Designing a minibinder for a Phytoplasma NTP pyrophosphohydrolase

The target is a Phytoplasma protein from the NTP pyrophosphohydrolases, a group that includes oxidative damage repair enzymes.

Target sequence: MCCYIKKIRKKIGKDPLFSPGASIIVYEKNKYLLQLRKDFNIWGLHGGSMELGETGQEVAIRELKEETGLDTLKIHIFKTYSGKEFKIIYPNGDIVYPIVMAFIVTKTQGQITKLNKEVLELKWFHEKDLPIENMMTIDKIFLKDFLKDKNKILNN

Starting binder sequence: MELILDKDSTLFLKLESGEIKDITNTAKAHIRKLIFEEEGINIENAKIKIKSQKLDDDGNVKGLAEYTSPDGESFDYFFMYPVSDSLN

Predicted structure:
Amino acid sequence: MCCYIKKIRKKIGKDPLFSPGASIIVYEKNKYLLQLRKDFNIWGLHGGSMELGETGQEVAIRELKEETGLDTLKIHIFKTYSGKEFKIIYPNGDIVYPIVMAFIVTKTQGQITKLNKEVLELKWFHEKDLPIENMMTIDKIFLKDFLKDKNKILNN
Amino acid sequence: MELILDKDSTLFLKLESGEIKDITNTAKAHIRKLIFEEEGINIENAKIKIKSQKLDDDGNVKGLAEYTSPDGESFDYFFMYPVSDSLN
Repeated sequence: MCCYIKKIRKKIGKDPLFSPGASIIVYEKNKYLLQLRKDFNIWGLHGGSMELGETGQEVAIRELKEETGLDTLKIHIFKTYSGKEFKIIYPNGDIVYPIVMAFIVTKTQGQITKLNKEVLELKWFHEKDLPIENMMTIDKIFLKDFLKDKNKILNN
Repeated sequence: MELILDKDSTLFLKLESGEIKDITNTAKAHIRKLIFEEEGINIENAKIKIKSQKLDDDGNVKGLAEYTSPDGESFDYFFMYPVSDSLN
């Protein structure tokens, strides 16, 4: 449902595109909520592209609700990720350079409901079971950074 | 027909006959070809790790791969090609 990115892609064709958005680690009760995406059969974090007028936090809250049905009760800004190492090339030749505002959600409310047709499965993972090495590079790096700093972030 | 990705990033195609083919090099050849077409980069010495796989309803092998240059720079590459190319 990203109207802005669709509009821009129509105008620029296959030229490389910056894509601002949010990514979310949901960490609650010592577990991580991940989603298995249908399009390329890959586990990943929650998130998506920013719409015009949204803040990064608004994108994060909206995307989490759309993907999981969960409401966000506690959310923290973590880092931003950008640069050439996060470049994505799609089979049609589209090239995207994401600009990601990364958030940690530590408390949610509601019941998980799979509302998004592009999601095959939602699952809570223990840390040791995270499929980090088979995730998109940006999700892998974000998770690794969080795992390194977790105690610092959570002790406030 | 079904795809199987093992823990060592080897991609297998299981045929209806029960025959199992290692199609990893075919998939990597397609990934290398598309990178060359889009970036102009010859990546013969680059490392490619297949991270996911799907055989879609249109008969395409698709998934996520990570390309790592000899300099250690990595990026994600989504790939797709007709499964028939792996049957030859």

Every structure and every effect on binding described here is a computed prediction, not a measurement.

What does L64H do to the starting design, our first parent? The binder's L64 sits on strand 5, against the target's I42 and M136. The mutant comes out behind in the prediction and is dropped. It cannot be placed reliably on the target, so its contacts are unknown, but a polar ring is probably a poor substitute for leucine between these greasy side chains.

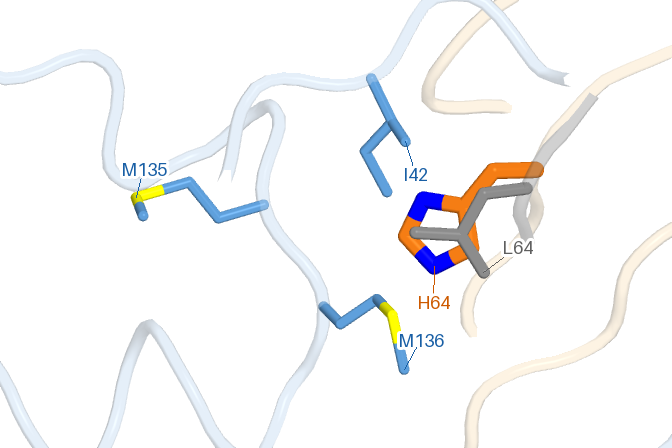
L64H beside the target's I42, M135 and M136, with the old side chain in gray, the new one in orange and target residues in blue. These views use one predicted model apiece and draw its polar contacts as dashes; the discussion ignores those that don't recur across predictions.

How does F78I fare on binder strand 6? F78 nestles among the target's F40, I88, Y90, P91 and M136, and its backbone hydrogen bonds to that of target I89. In the prediction, this variant falls behind the parent, so F78 stays. Again there is no trustworthy model of the complex. Isoleucine is hydrophobic too, but it likely lacks the reach and flat face needed to span this partly aromatic patch.

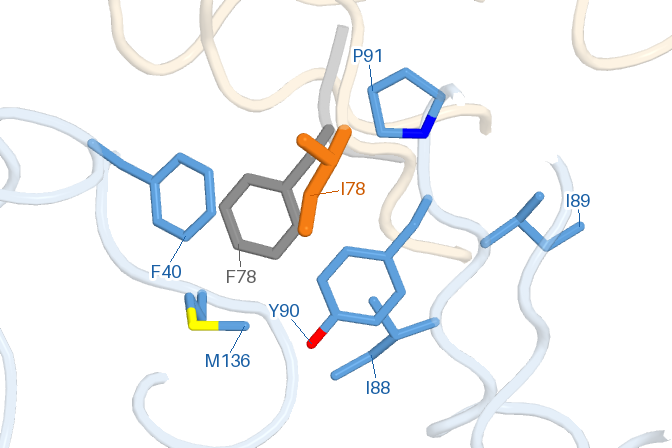
F78I among the target's F40, I88, I89, Y90, P91 and M136.

What happens with E39Q, on binder helix 1? E39 forms a salt bridge with the target's K87 and leans against its I89. The mutation comes out ahead in the prediction and becomes part of the parent. Q39 keeps the I89 contact and gives up the salt bridge. A neutral amide may be easier to hold beside a hydrophobic residue than a carboxylate, which is costly to strip of water.

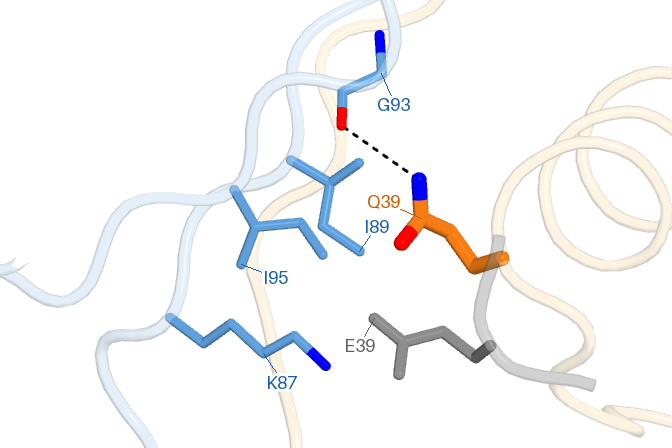
E39Q with the target's K87, I89, G93 and I95.

And K51Y, on binder strand 4? K51 touches the target's N134 and hydrogen bonds to the backbone of its M135, with the like charge of target K140 nearby. The prediction puts this one far behind, and K51 is retained. Tyrosine still meets N134, but the hydrogen bond disappears, as does the contact between binder S52 and target I42. A slender, flexible hydrogen bond donor seems to suit this loop better than a rigid ring.

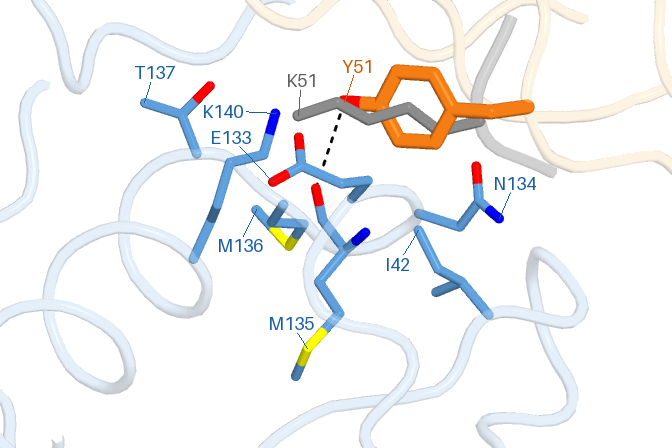
K51Y near the target's I42, N134, M135 and K140.

Where does Y77V leave the design? The binder's Y77 lies on strand 6 and rests against the target's I89. This variant comes out far ahead in the prediction and is the new parent. Valine touches the same I89, while binder D76 loses its contact with target M136, so the contacts do not explain the gain. One possibility is that valine, whose branched side chain favors strands, steadies the segment that pairs with the target's backbone.

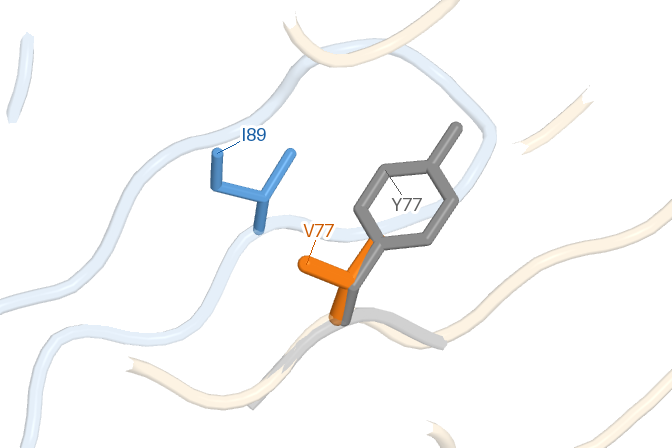
Y77V next to the target's I89.

What comes of G63F, on binder strand 5? G63 only grazes the target's F40. The mutant lands behind the parent in the prediction and is set aside. Despite its size, phenylalanine engages F40 no more closely. Binder K51 gains a backbone hydrogen bond to target N134, but binder L34 leaves target P91 and binder E73 loses its salt bridge to target K84. The ring may be nudging other parts of the binder out of position.

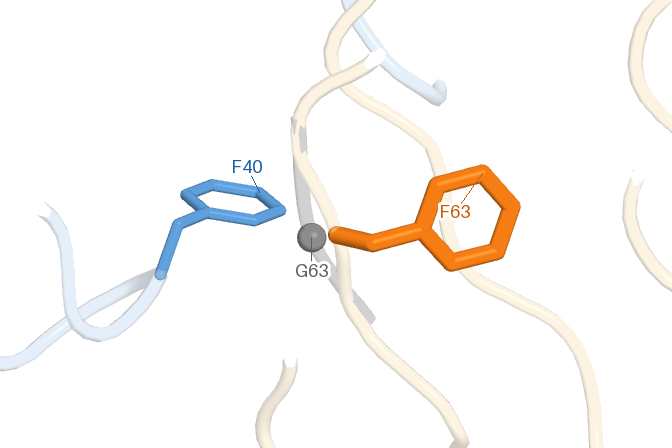
G63F next to the target's F40.

How does the interface respond to E38Y? E38, on binder helix 1, lies against the target's G93. The prediction has the two designs about level, and the parent stands. Tyrosine keeps G93 and also reaches the target's N92. Lying along this small, polar stretch of loop probably buries little hydrophobic surface, which would explain why the added contact makes no clear difference.

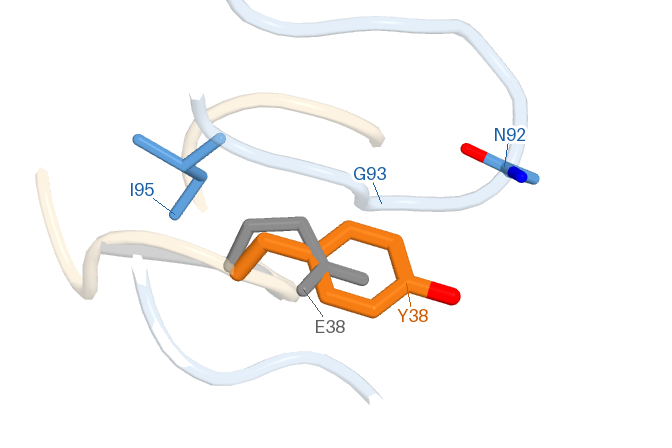
E38Y with the target's N92, G93 and I95.

What about E66S, on binder strand 5? E66 makes a salt bridge with the target's K140. This round ends roughly even in the prediction, so the mutation is not adopted. Serine has no lasting contact with the target. The bridge from binder E73 to target K84 also goes, while binder K49 picks up a hydrogen bond to the backbone of target E133. These salt bridges appear to be worth little, as is common where water can reach the charges.

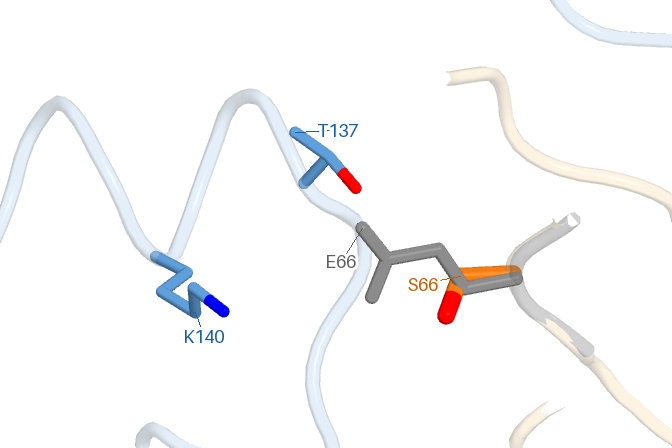
E66S near the target's T137 and K140.

What does V77A change? In the parent, the binder's V77 sits against the target's I89. Alanine comes out behind in the prediction, and valine stays. A77 hardly reaches I89, and the salt bridge between binder E73 and target K84 is lost. Taken with tyrosine, this suggests that the position wants a compact branched residue, big enough to meet I89 and more at home in a strand than alanine is.

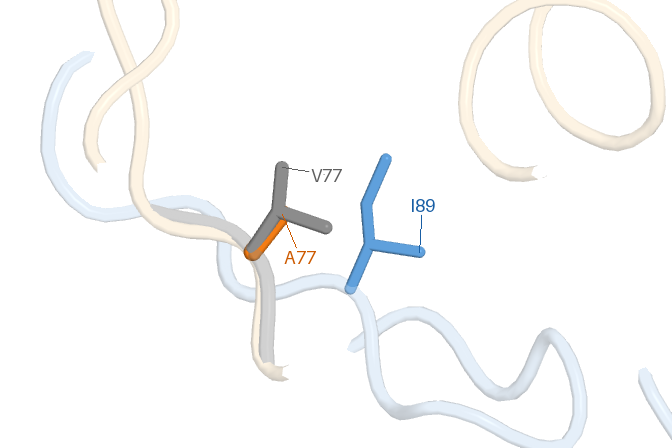
V77A beside the target's I89.

How does E38A compare with the parent? The binder still has glutamate here, touching the target's G93. The prediction places the alanine version ahead, and it takes over as parent. A38 settles against the target's I89 and I95, while the binder's neighboring Q39 shifts from target I89 to K87. A small, uncharged side chain plausibly lets the helix approach these isoleucines in a way that neither glutamate nor tyrosine does, and alanine also favors a helix.

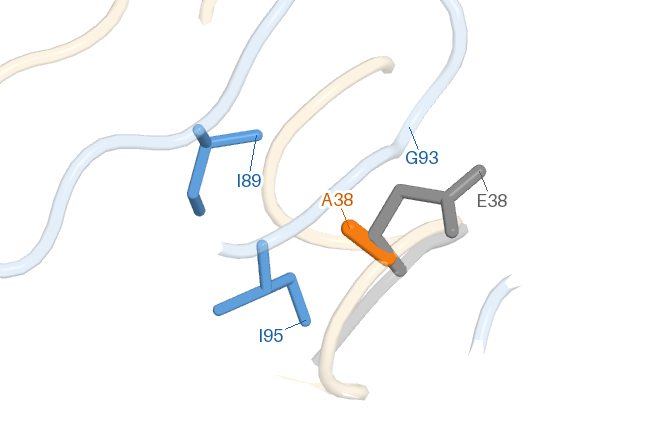
E38A with the target's I89, G93 and I95.

What follows from I35Y, one turn earlier on the same binder helix? I35 makes only glancing contact with the target's I89. The variant finishes behind in the prediction and is discarded. Tyrosine does press against I89, and other contacts appear, including binder A38 with target G93 and binder F78 with target I42. However, binder Q39 loses the target's K87 and I95. The larger ring may wedge the helix into a less favorable position.

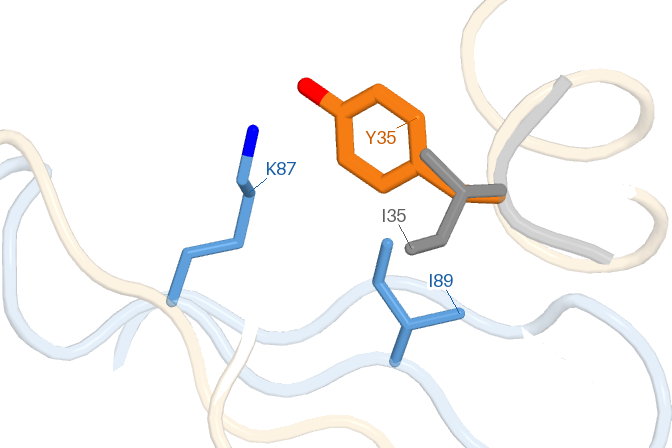
I35Y near the target's K87 and I89.

What is the effect of I4K, on binder strand 1? I4 has no persistent contact with the target. The mutant comes out neither ahead nor behind in the prediction, and the parent is unchanged. Lysine does not engage the target either, so this position probably lies too far from the interface to matter much.

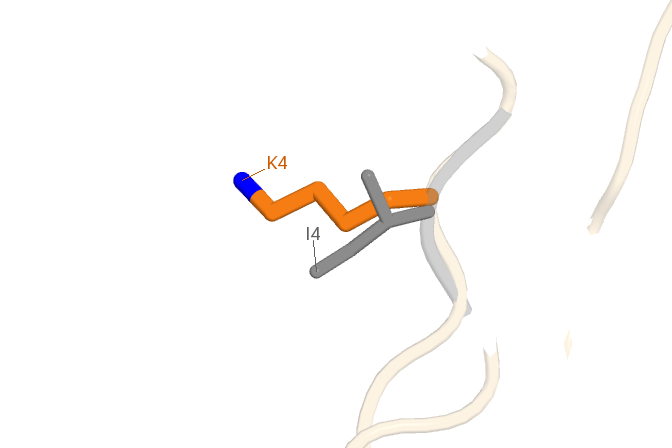
I4K on the binder, with no target residue close enough to be drawn.

How does E73Y play out on binder strand 6? In the current parent, E73 just brushes the target's K84. The predicted result is close to a tie, and E73 remains. Tyrosine lies against K84 and hydrogen bonds to target K87. Elsewhere, binder K51 gains hydrogen bonds to target N134 and T137, and target I42 trades binder S52 for F78. These changes may offset one another, or each may simply be worth little.

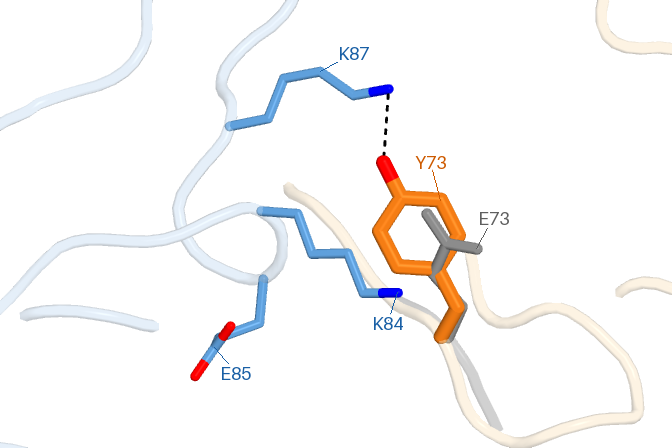
E73Y with the target's K84, E85 and K87.

Where does L64Y land? The binder's L64 still rests on the target's I42 and M136. Tyrosine comes out behind in the prediction, so leucine is kept. Y64 holds both contacts, adds target M135, and hydrogen bonds to the target backbone at M135 and T137, so the contacts alone do not explain the loss. Since histidine also fell behind, this spot may prefer an aliphatic side chain to a ring carrying polar atoms.

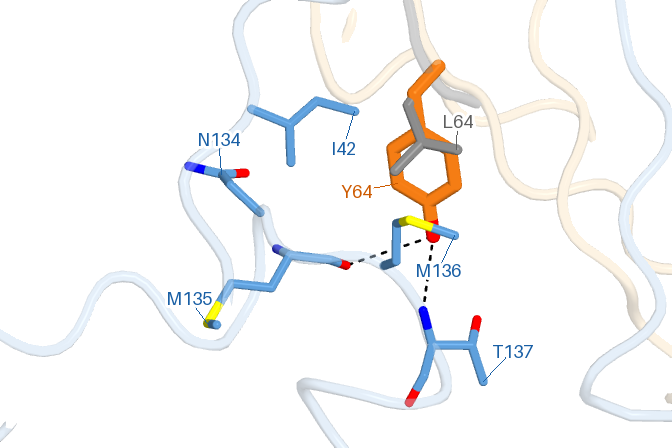
L64Y among the target's I42, M135, M136 and T137.

What does I20E do on binder strand 3? I20 makes no regular contact with the target. The prediction leaves the variant about level with the parent, which carries on as it is. Glutamate also stays clear of the target. A few distant contacts shuffle, with target I42 meeting binder F78 in place of S52, but they probably reflect small variations in the modelled pose.

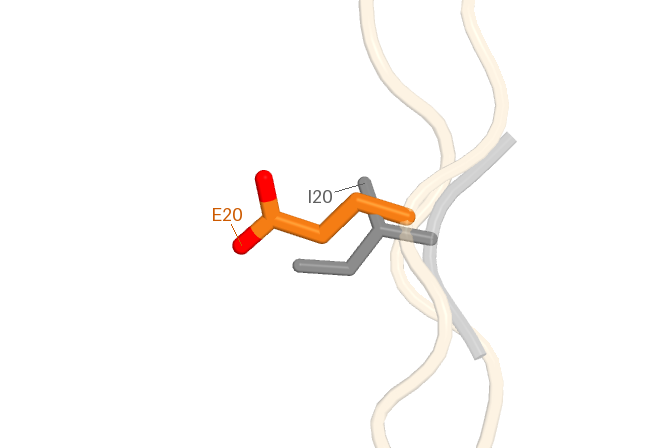
I20E on the binder, with no target residue near enough to show.

And A38T, back on binder helix 1? A38 is tucked against the target's I89 and I95. The two designs run about even in the prediction, and alanine stays. Threonine keeps both isoleucines and adds target G93, while binder Q39 moves from target I95 to I89. The site seems to accept a little extra bulk from a residue that is still small and uncharged.

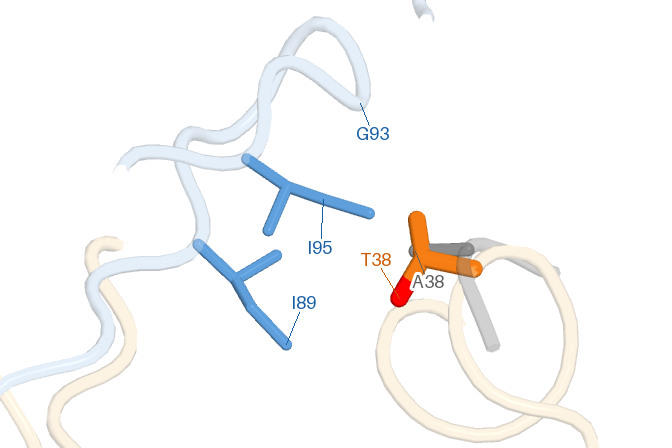
A38T with the target's I89, G93 and I95.

How does D76E turn out on binder strand 6? D76 pairs its backbone with the target's K87 and I89, and both touches and hydrogen bonds to target T137. There is no clear change in the prediction, so D76 is retained. Glutamate preserves those interactions and also reaches target M136, while binder E66 loses its salt bridge to target K140. Either acid can apparently do this job, and the backbone pairing survives the longer side chain.

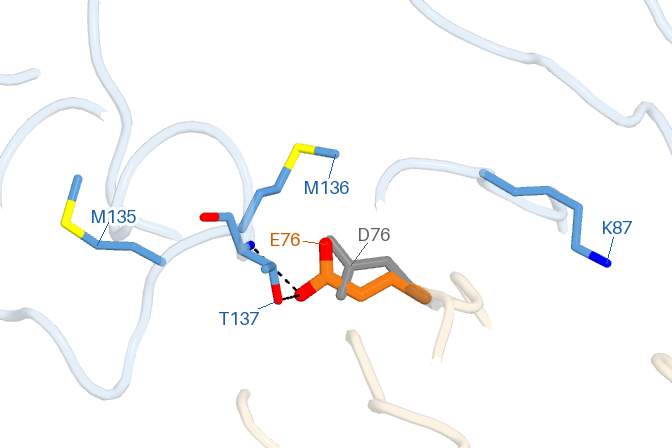
D76E near the target's K87, M135, M136 and T137.

The best design of the series carries E39Q, Y77V and E38A. It comes out far ahead of the start in the prediction, and its interface is modelled with confidence.

Final binder sequence: MELILDKDSTLFLKLESGEIKDITNTAKAHIRKLIFEAQGINIENAKIKIKSQKLDDDGNVKGLAEYTSPDGESFDVFFMYPVSDSLN

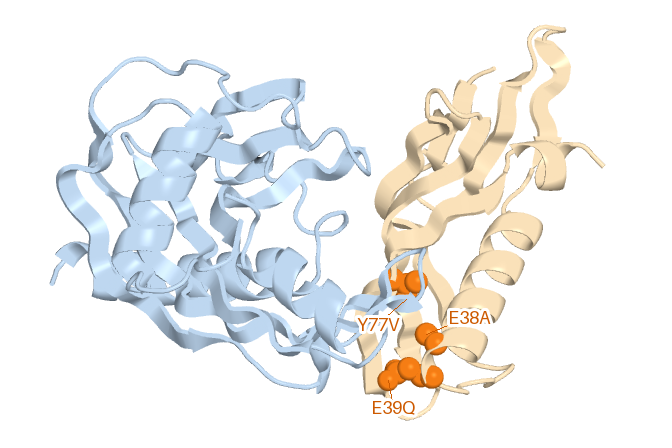
The final complex, with the target in pale blue, the binder in pale orange and the side chains changed by E38A, E39Q and Y77V as orange spheres.

So what does this target want? The predictions favor a binder strand that pairs with the target's backbone at K87 and I89, with well-fitted hydrophobic side chains around it. On the binder, that means phenylalanine at 78 to span the target's F40, Y90, P91 and M136, valine at 77 against target I89, and leucine at 64 against target I42 and M136. Binder position 76 can use either acid to hydrogen bond to target T137, and lysine at 51 suits the backbone of target M135. Where the binder helix meets the target's I89 and I95, neutral residues are preferred: a small one at 38 and glutamine at 39.

The predictions argue against putting large rings at binder positions 35, 51 and 63, polar rings at 64, tyrosine or alanine at 77, or isoleucine at 78. They give little weight to the salt bridges tested, and extra contacts alone do not move a design ahead. What they favor is a close, uncharged fit around the target's I89, with the neighboring hydrophobic contacts and backbone hydrogen bonds left intact.